Q: The target is FI08136p, from the melanogaster group.

Target sequence: MMEGESSKSIQGNIVGLKSTNAVILATDSKEYEMYLIDDRIYCCAPRSGIDRNIVLEVSSKVANLVRDRGQNVTVSQVRDMFCEKYQTAESPNVMIAGQDSRGLHLFSMECGKSRMVMYGAKGRDKENIVDFLSKDWNDFINLSEAEQLARKALRWEHVEMCTIYRAKEIEEQGANMDFDMDDETSVSPASNF

Starting binder: MTREELLEKREKVIAGMREHFSEEMVEYFERFFAELLALFDAGKGRDAYIEVFNRYAPKYDDDVEFREVLRNTVLAFVDGDFDPLYIANLA

Predicted complex (target, then binder):
Amino acid sequence: MMEGESSKSIQGNIVGLKSTNAVILATDSKEYEMYLIDDRIYCCAPRSGIDRNIVLEVSSKVANLVRDRGQNVTVSQVRDMFCEKYQTAESPNVMIAGQDSRGLHLFSMECGKSRMVMYGAKGRDKENIVDFLSKDWNDFINLSEAEQLARKALRWEHVEMCTIYRAKEIEEQGANMDFDMDDETSVSPASNF
Amino acid sequence: MTREELLEKREKVIAGMREHFSEEMVEYFERFFAELLALFDAGKGRDAYIEVFNRYAPKYDDDVEFREVLRNTVLAFVDGDFDPLYIANLA
Repeated sequence: MMEGESSKSIQGNIVGLKSTNAVILATDSKEYEMYLIDDRIYCCAPRSGIDRNIVLEVSSKVANLVRDRGQNVTVSQVRDMFCEKYQTAESPNVMIAGQDSRGLHLFSMECGKSRMVMYGAKGRDKENIVDFLSKDWNDFINLSEAEQLARKALRWEHVEMCTIYRAKEIEEQGANMDFDMDDETSVSPASNF
Repeated sequence: MTREELLEKREKVIAGMREHFSEEMVEYFERFFAELLALFDAGKGRDAYIEVFNRYAPKYDDDVEFREVLRNTVLAFVDGDFDPLYIANLA
């Protein structure tokens, strides 16, 4: 009966939600990992299987693009790269979050496309989590309240959390053509696989 | 932010909105902004701005990008140095 509940399934969940000054990704399972894709852009995805392979490919493509152009990518550009890779997968277990010059963004990957959301979830309890968030999330939730909501949505079990703060004056400087502006703020080397 | 800075920001936001939203939605935003500006002129606090947001947000509730414009506009008034970069970058 375990096999009937979730085919090849990862036991656990991803939650994402926006506050007024940050975007949060969180997970209650070590089978998911936070991947740093580019400066201030993360995704939460399985640490194995097709999802991990796609994350590594996107990470590599982003790194090459940033190097070749000398400027950071947008969260939407990263989302588009994921969409290109997820042509046949139904409801990929990936959420993408970040801050770029356009602001804070949160995307949920769905059926070979994506959806921009204010909150969302992936995993075993996706529907219950989204239902919970639909009742308790609001447009003006502050960071402390949002972090608490994410932990509550994951039932306070082994929560790993990634918080990406709004930057009021993010802009591309001449020096940014060489490297990411906030290189040292995130050092999870997801791209070095 | 000064009143003049808010009006300059309004013009930038509207220019970007015209490239992504219908004229009806732009006109709706203009009415929304006018109400917020009246609150600014009256020296009202955060709760008054949120009340206006709650009256305007439902009409286009399914459009996450438009909702972000309304939300970020409130934050520009309330926060004082918040920049609704999202809408400016839609253009």

All structures and outcomes here are computed predictions, untested by experiment.

What do the binder changes L75Y, F82E and D83F do in the first trial?

A: Predicted binding is greatly reduced. Originally, L75 rests against target T20 and F140, F82 lies against target R166, and D83 grazes that arginine. The variant cannot be placed reliably. Tyrosine may crowd the leucine's site, but the three effects cannot be separated. The starting design remains the running best.

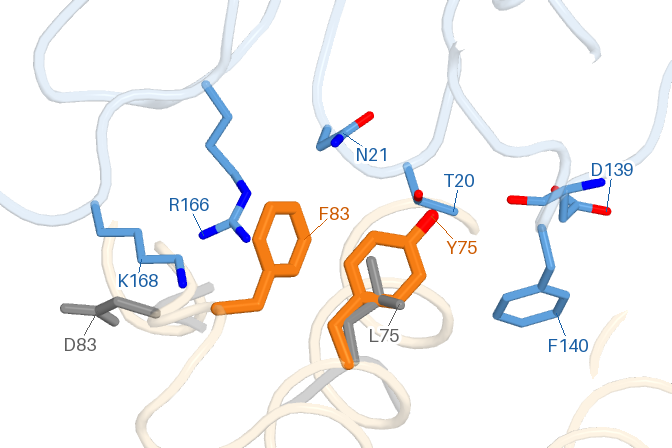
D83F and L75Y overlaid on the earlier pose, with old side chains gray, new ones orange and target residues, including T20, F140 and R166, blue. Dashes in these pictures mark polar contacts in a single prediction; a bond that most other predictions lack is treated as absent in the text.

Q: What about R67Q and R71I, both in helix 4?

A: The modelled interaction gets much weaker, and both are discarded. R67 forms a salt bridge with target D139, while R71 hydrogen bonds to the target backbone at S19 and D139. No dependable pose emerges, plausibly because glutamine lacks the charge and isoleucine's side chain cannot hydrogen bond.

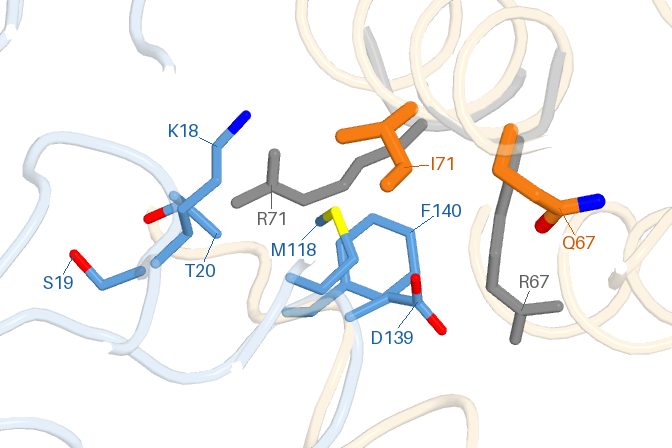
R71I and R67Q on the earlier pose, near target S19, D139 and F140.

Q: How do E51A and R71S fare?

A: Predicted binding is improved, making this the running best. Serine gives up arginine's backbone hydrogen bonds but still touches target F140, and it removes a positive charge near target K18, which may relieve repulsion. The binder shifts, bringing its Y86 against target R102. Position 51 has no steady contact either way, though it could contribute.

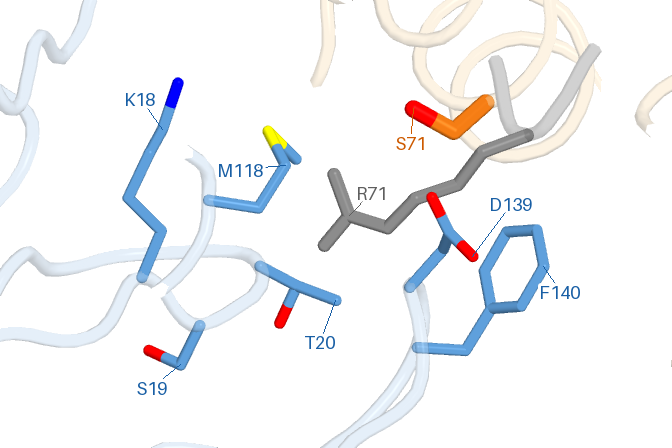
R71S beside target K18, D139 and F140.

Q: What follows from E68S, L75I and A91P?

A: They are predicted to destabilize the complex and are not kept. S68 loses glutamate's salt bridge to target K18 and its packing against target M118. At the binder's tail, P91 only brushes target R102, where alanine makes a backbone hydrogen bond. I75 preserves leucine's contacts, so the losses elsewhere seem the likelier cause.

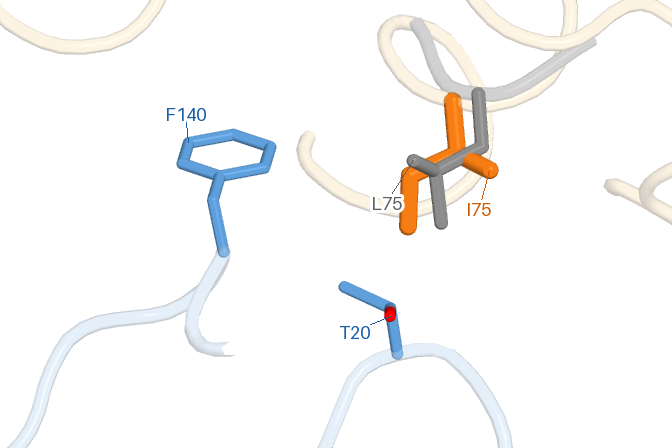
L75I with target T20 and F140.

Q: And I50V, S71R and L75K?

A: By the model, this variant is far less likely to bind, so the running best stands. All three original residues touch target F140, and their replacements yield no reliable pose. Since the starting design accommodates R71, suspicion falls more on shrinking I50 or putting charged lysine beside the aromatic ring.

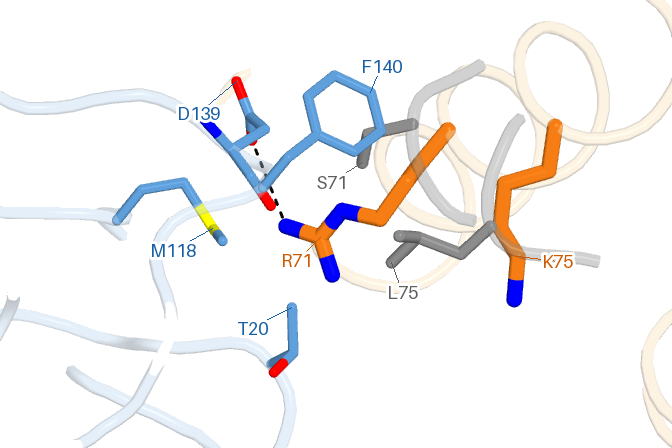
S71R and L75K near target T20, M118 and F140.

Q: What happens with V64I, E68D and L75R?

A: Predicted binding is reduced, and the set is dropped. I64 retains contact with target M116 and M118. The shorter D68 still pairs with target K18 but leaves M118, and R75 keeps target T20 but leaves F140. Binder F82 also parts from target R166. Lost packing may explain the decline.

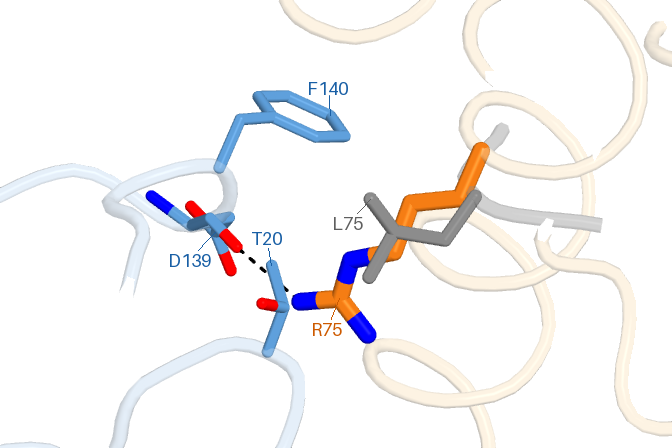
L75R beside target T20, D139 and F140.

Q: How does the trial of F53V and A91G turn out?

A: The modelled interaction weakens sharply, and neither change stays. F53, in helix 3, lies against target D139 and F140, and A91's backbone bonds to target R102. The variant's placement is uncertain, but valine may be too small to fill the ring's space, and glycine may loosen the tail.

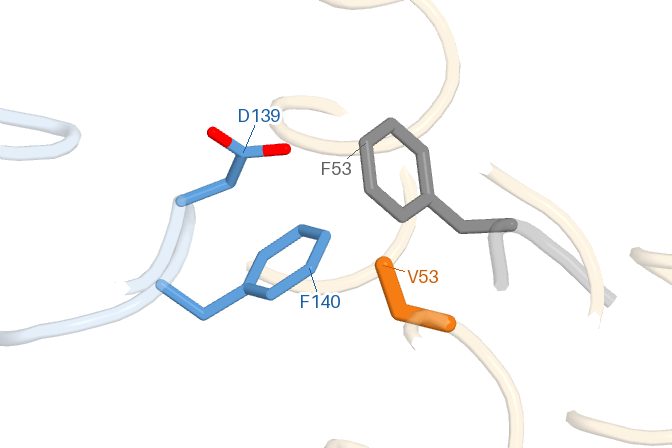
F53V with target D139 and F140.

Q: What if two charges are reversed, with E65R and R67E?

A: This is predicted to destabilize the complex severely, leaving the running best in place. E65 rests on target M116, and R67 pairs with target D139. There is no trustworthy new pose, though glutamate at 67 would probably turn that attraction into repulsion.

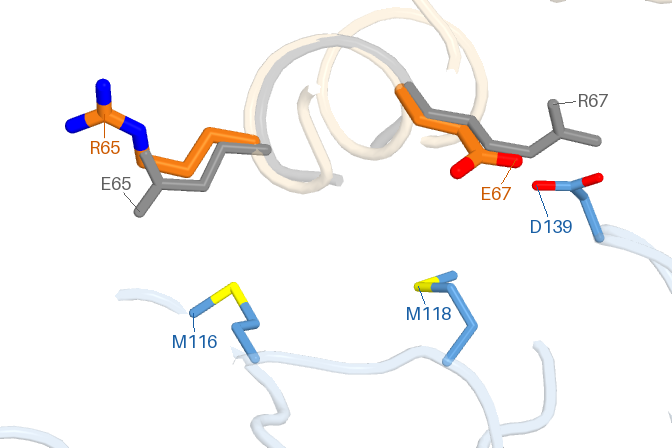
R67E and E65R on the earlier pose, near target M116, M118 and D139.

Q: What comes of F53R, R67T and F82L?

A: Predicted binding falls steeply, and all are set aside. The changes remove the ring beside target F140, the charge paired with target D139 and the ring against target R166. Any of these losses could matter, and without a settled pose the new contacts are unknown.

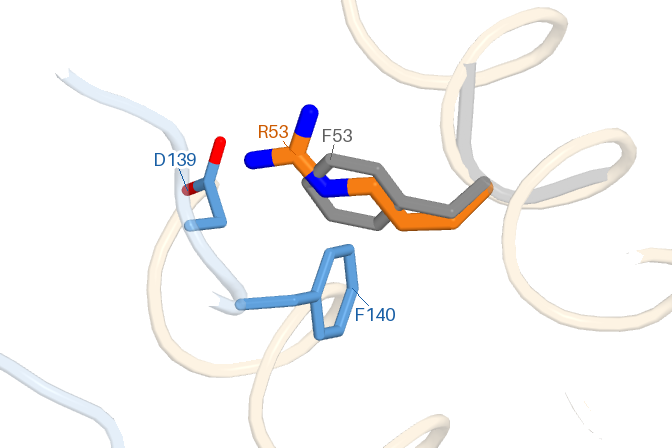
F53R on the earlier pose, beside target D139 and F140.

Q: And R67H with F82L and A91G?

A: The modelled interaction is much weaker, so nothing carries forward. Histidine hydrogen bonds to target D139, but the salt bridge is gone, as expected of a shorter, mostly neutral side chain. L82 scarcely reaches target R166, while G91 keeps the backbone bond to target R102. This suggests that a hydrogen bond is a poor substitute for the charge pair, though position 82 may share the blame.

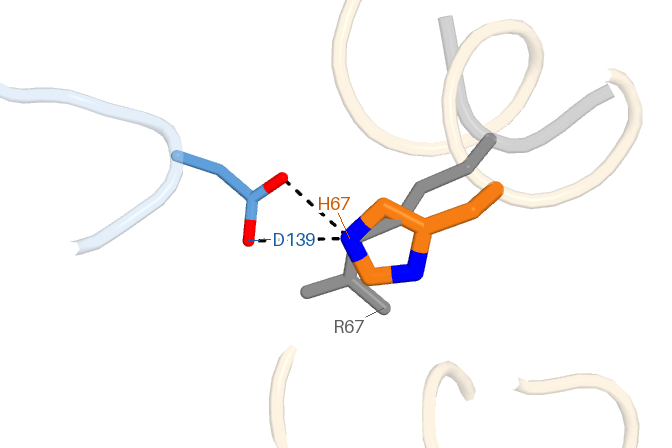
R67H with target D139.

Q: What do V64S and L90V do?

A: They make binding less likely, by the model, and are not adopted. V64 sits against target M116 and M118, which the small, polar serine hardly touches. V90 gains closer contact with target R102, apparently too little to offset the lost hydrophobic packing.

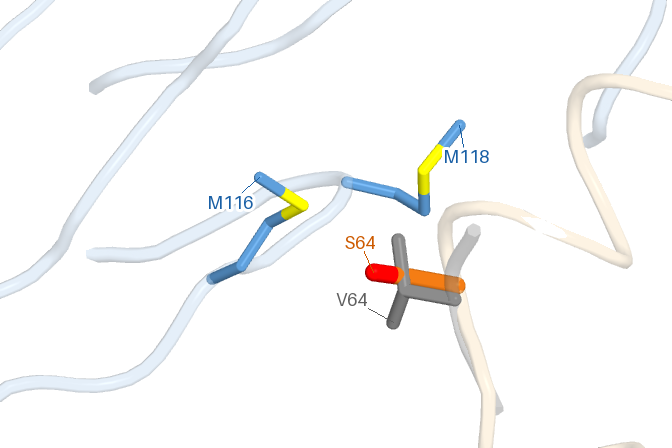
V64S beside target M116 and M118.

Q: How about R67Q and D79L?

A: Predicted binding is greatly reduced, and the running best holds. The variant has no reliable placement. D79 has no steady target contact to lose, so removing R67's salt bridge to target D139 is the simpler explanation, although the new leucine could also hurt.

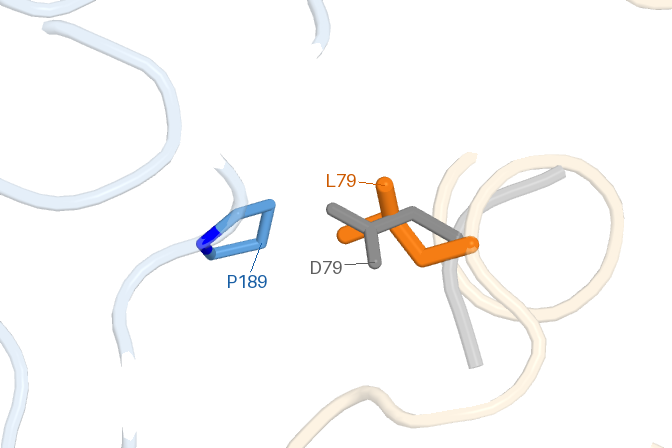
D79L on the earlier pose, with target P189.

Q: What is the result of D79E, N89G and A91P?

A: Together they are predicted to stabilize the complex, and they enter the running best. Positions 89 and 91 give up backbone hydrogen bonds to target R102, and P91 settles against target F107 and M116, a hydrophobic surface suited to its ring. Flexible G89 may let the tail get there. E79 only grazes target R166, and in the shifted pose binder F82 and Y86 lose their packing against target R166 and R102, respectively.

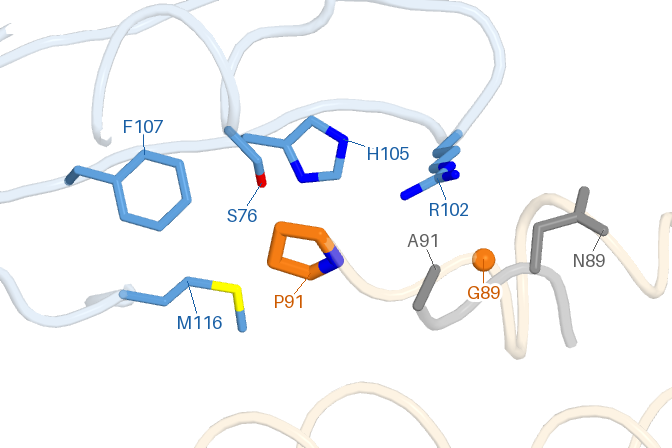
N89G and A91P near target R102, F107 and M116, with the old binder laid onto the new pose.

Q: What do E68S and L75I do in this background?

A: The modelled interaction gets stronger, and both are kept. Here L75 touches only target T20, whereas isoleucine, branched nearer the backbone, also reaches F140 as the pose shifts. That may outweigh S68 losing the salt bridge to target K18. The same pair accompanies weaker predicted binding in the fourth trial, whose design lacks only D79E and N89G, so context appears to matter.

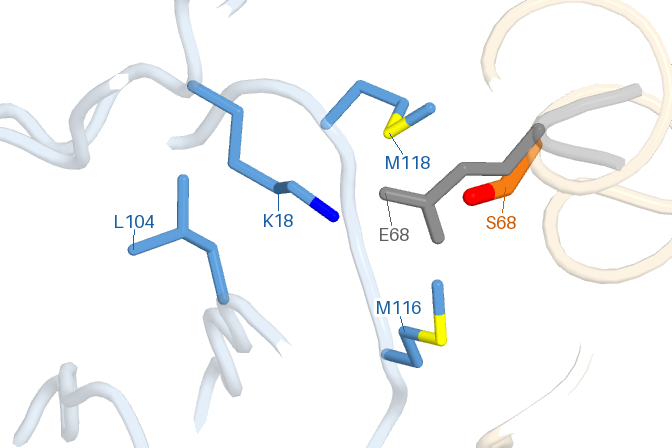
E68S among target K18, M116 and M118.

Q: What about N54E and G89N?

A: Binding becomes far less likely, by the model, and both are rejected. Position 54 has no steady contact before or after, and 89 only skims the target either way. However, binder P91 comes away from target F107 and M116, and binder S71 from target D139. This supports the idea that glycine helps position the proline, though N54E prevents a clean test.

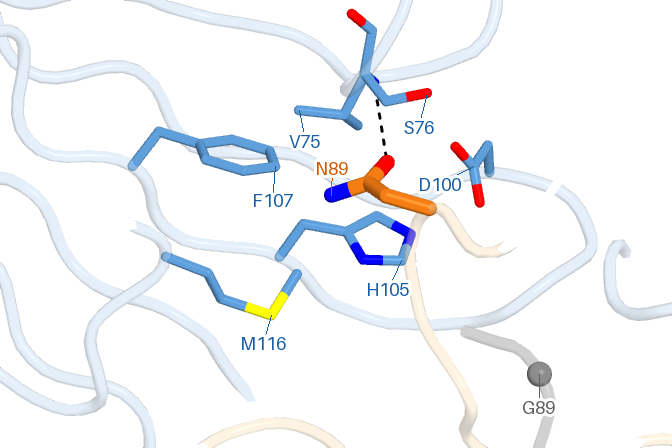
G89N near target H105, F107 and M116, with the old binder laid onto the new pose.

Q: How do I50Y, S68T and E79F compare with the running best?

A: Predicted binding is reduced, so they are left behind. Y50 still touches target F140, and T68 gains firmer contact with target M116. Phenylalanine, however, cannot make E79's hydrogen bond to target N21 and finds no steady partner. That loss, or the extra bulk at 50, may be responsible.

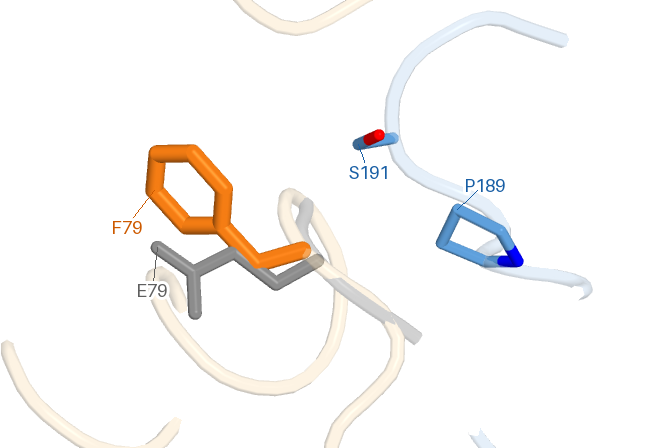
E79F with target P189 and S191, with the old binder laid onto the new pose.

Q: And R67D, L85Q and L90W?

A: A large destabilization is predicted, and none is retained. The two leucines only brush the target loop around R102, whereas R67 pairs with target D139. Aspartate would probably repel that residue, but the variant's pose is too uncertain to tell.

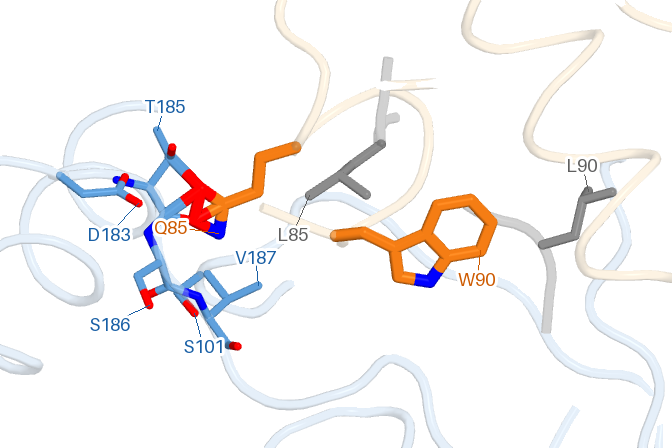
L85Q and L90W with target S101, D183 and V187.

Q: What happens with L37I, D61I and Y86Q?

A: Predicted binding is improved, giving a new running best. Y86 lies against target G103, L104 and R166. Glutamine instead rests on target R102 and G103 and hydrogen bonds to target R166 and the backbone of A167, so its amide may suit these polar loops. Binder R46 also gains a bond to the backbone of target F140. Positions 37 and 61 make no steady contacts, leaving their share unexplained.

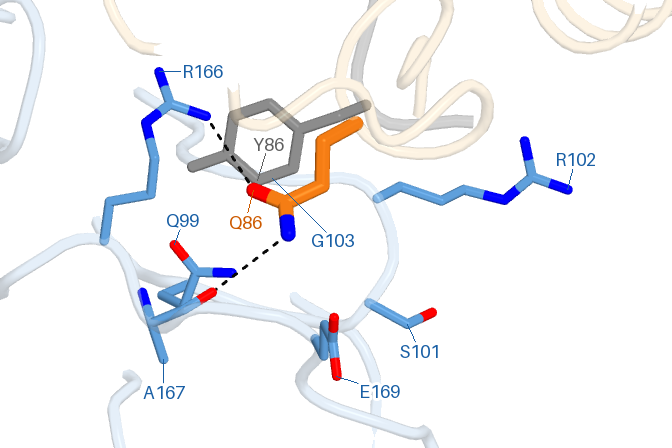
Y86Q among target R102, G103, R166 and A167.

Q: Which design is best overall?

A: That one, with predicted binding far stronger than at the start. It carries L37I, E51A, D61I, E68S, R71S, L75I, D79E, Y86Q, N89G and A91P.

Final binder: MTREELLEKREKVIAGMREHFSEEMVEYFERFFAELIALFDAGKGRDAYIAVFNRYAPKYIDDVEFRSVLSNTVIAFVEGDFDPLQIAGLP

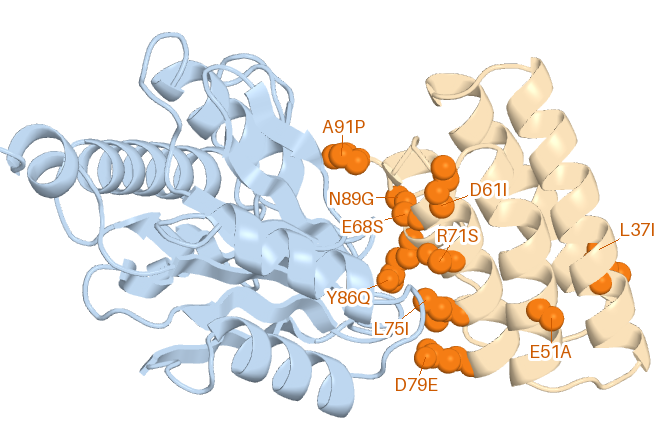
The whole final complex, with the target pale blue, the binder pale orange and side chains that differ from the start as orange spheres.

Q: What does this target want from a binder?

A: The predictions favor hydrophobic packing around target F140, supplied by binder I50, F53, V74 and I75, with a small serine at 71. They also favor arginine at 67 opposite target D139, since every variant replacing it fares far worse. Binder V64, E65 and S68 cover target M116 and M118, with a nonpolar side chain preferred at 64. Toward the tail, the model favors hydrogen-bonding glutamine at 86, and glycine at 89 paired with proline at 91 against target F107 and M116.

The predictions argue against neutralizing or reversing the charge at 67, removing the ring at 53, or placing tyrosine or a positive charge at 75. Because every trial combines changes, each of these preferences is an inference that may shift with the pose.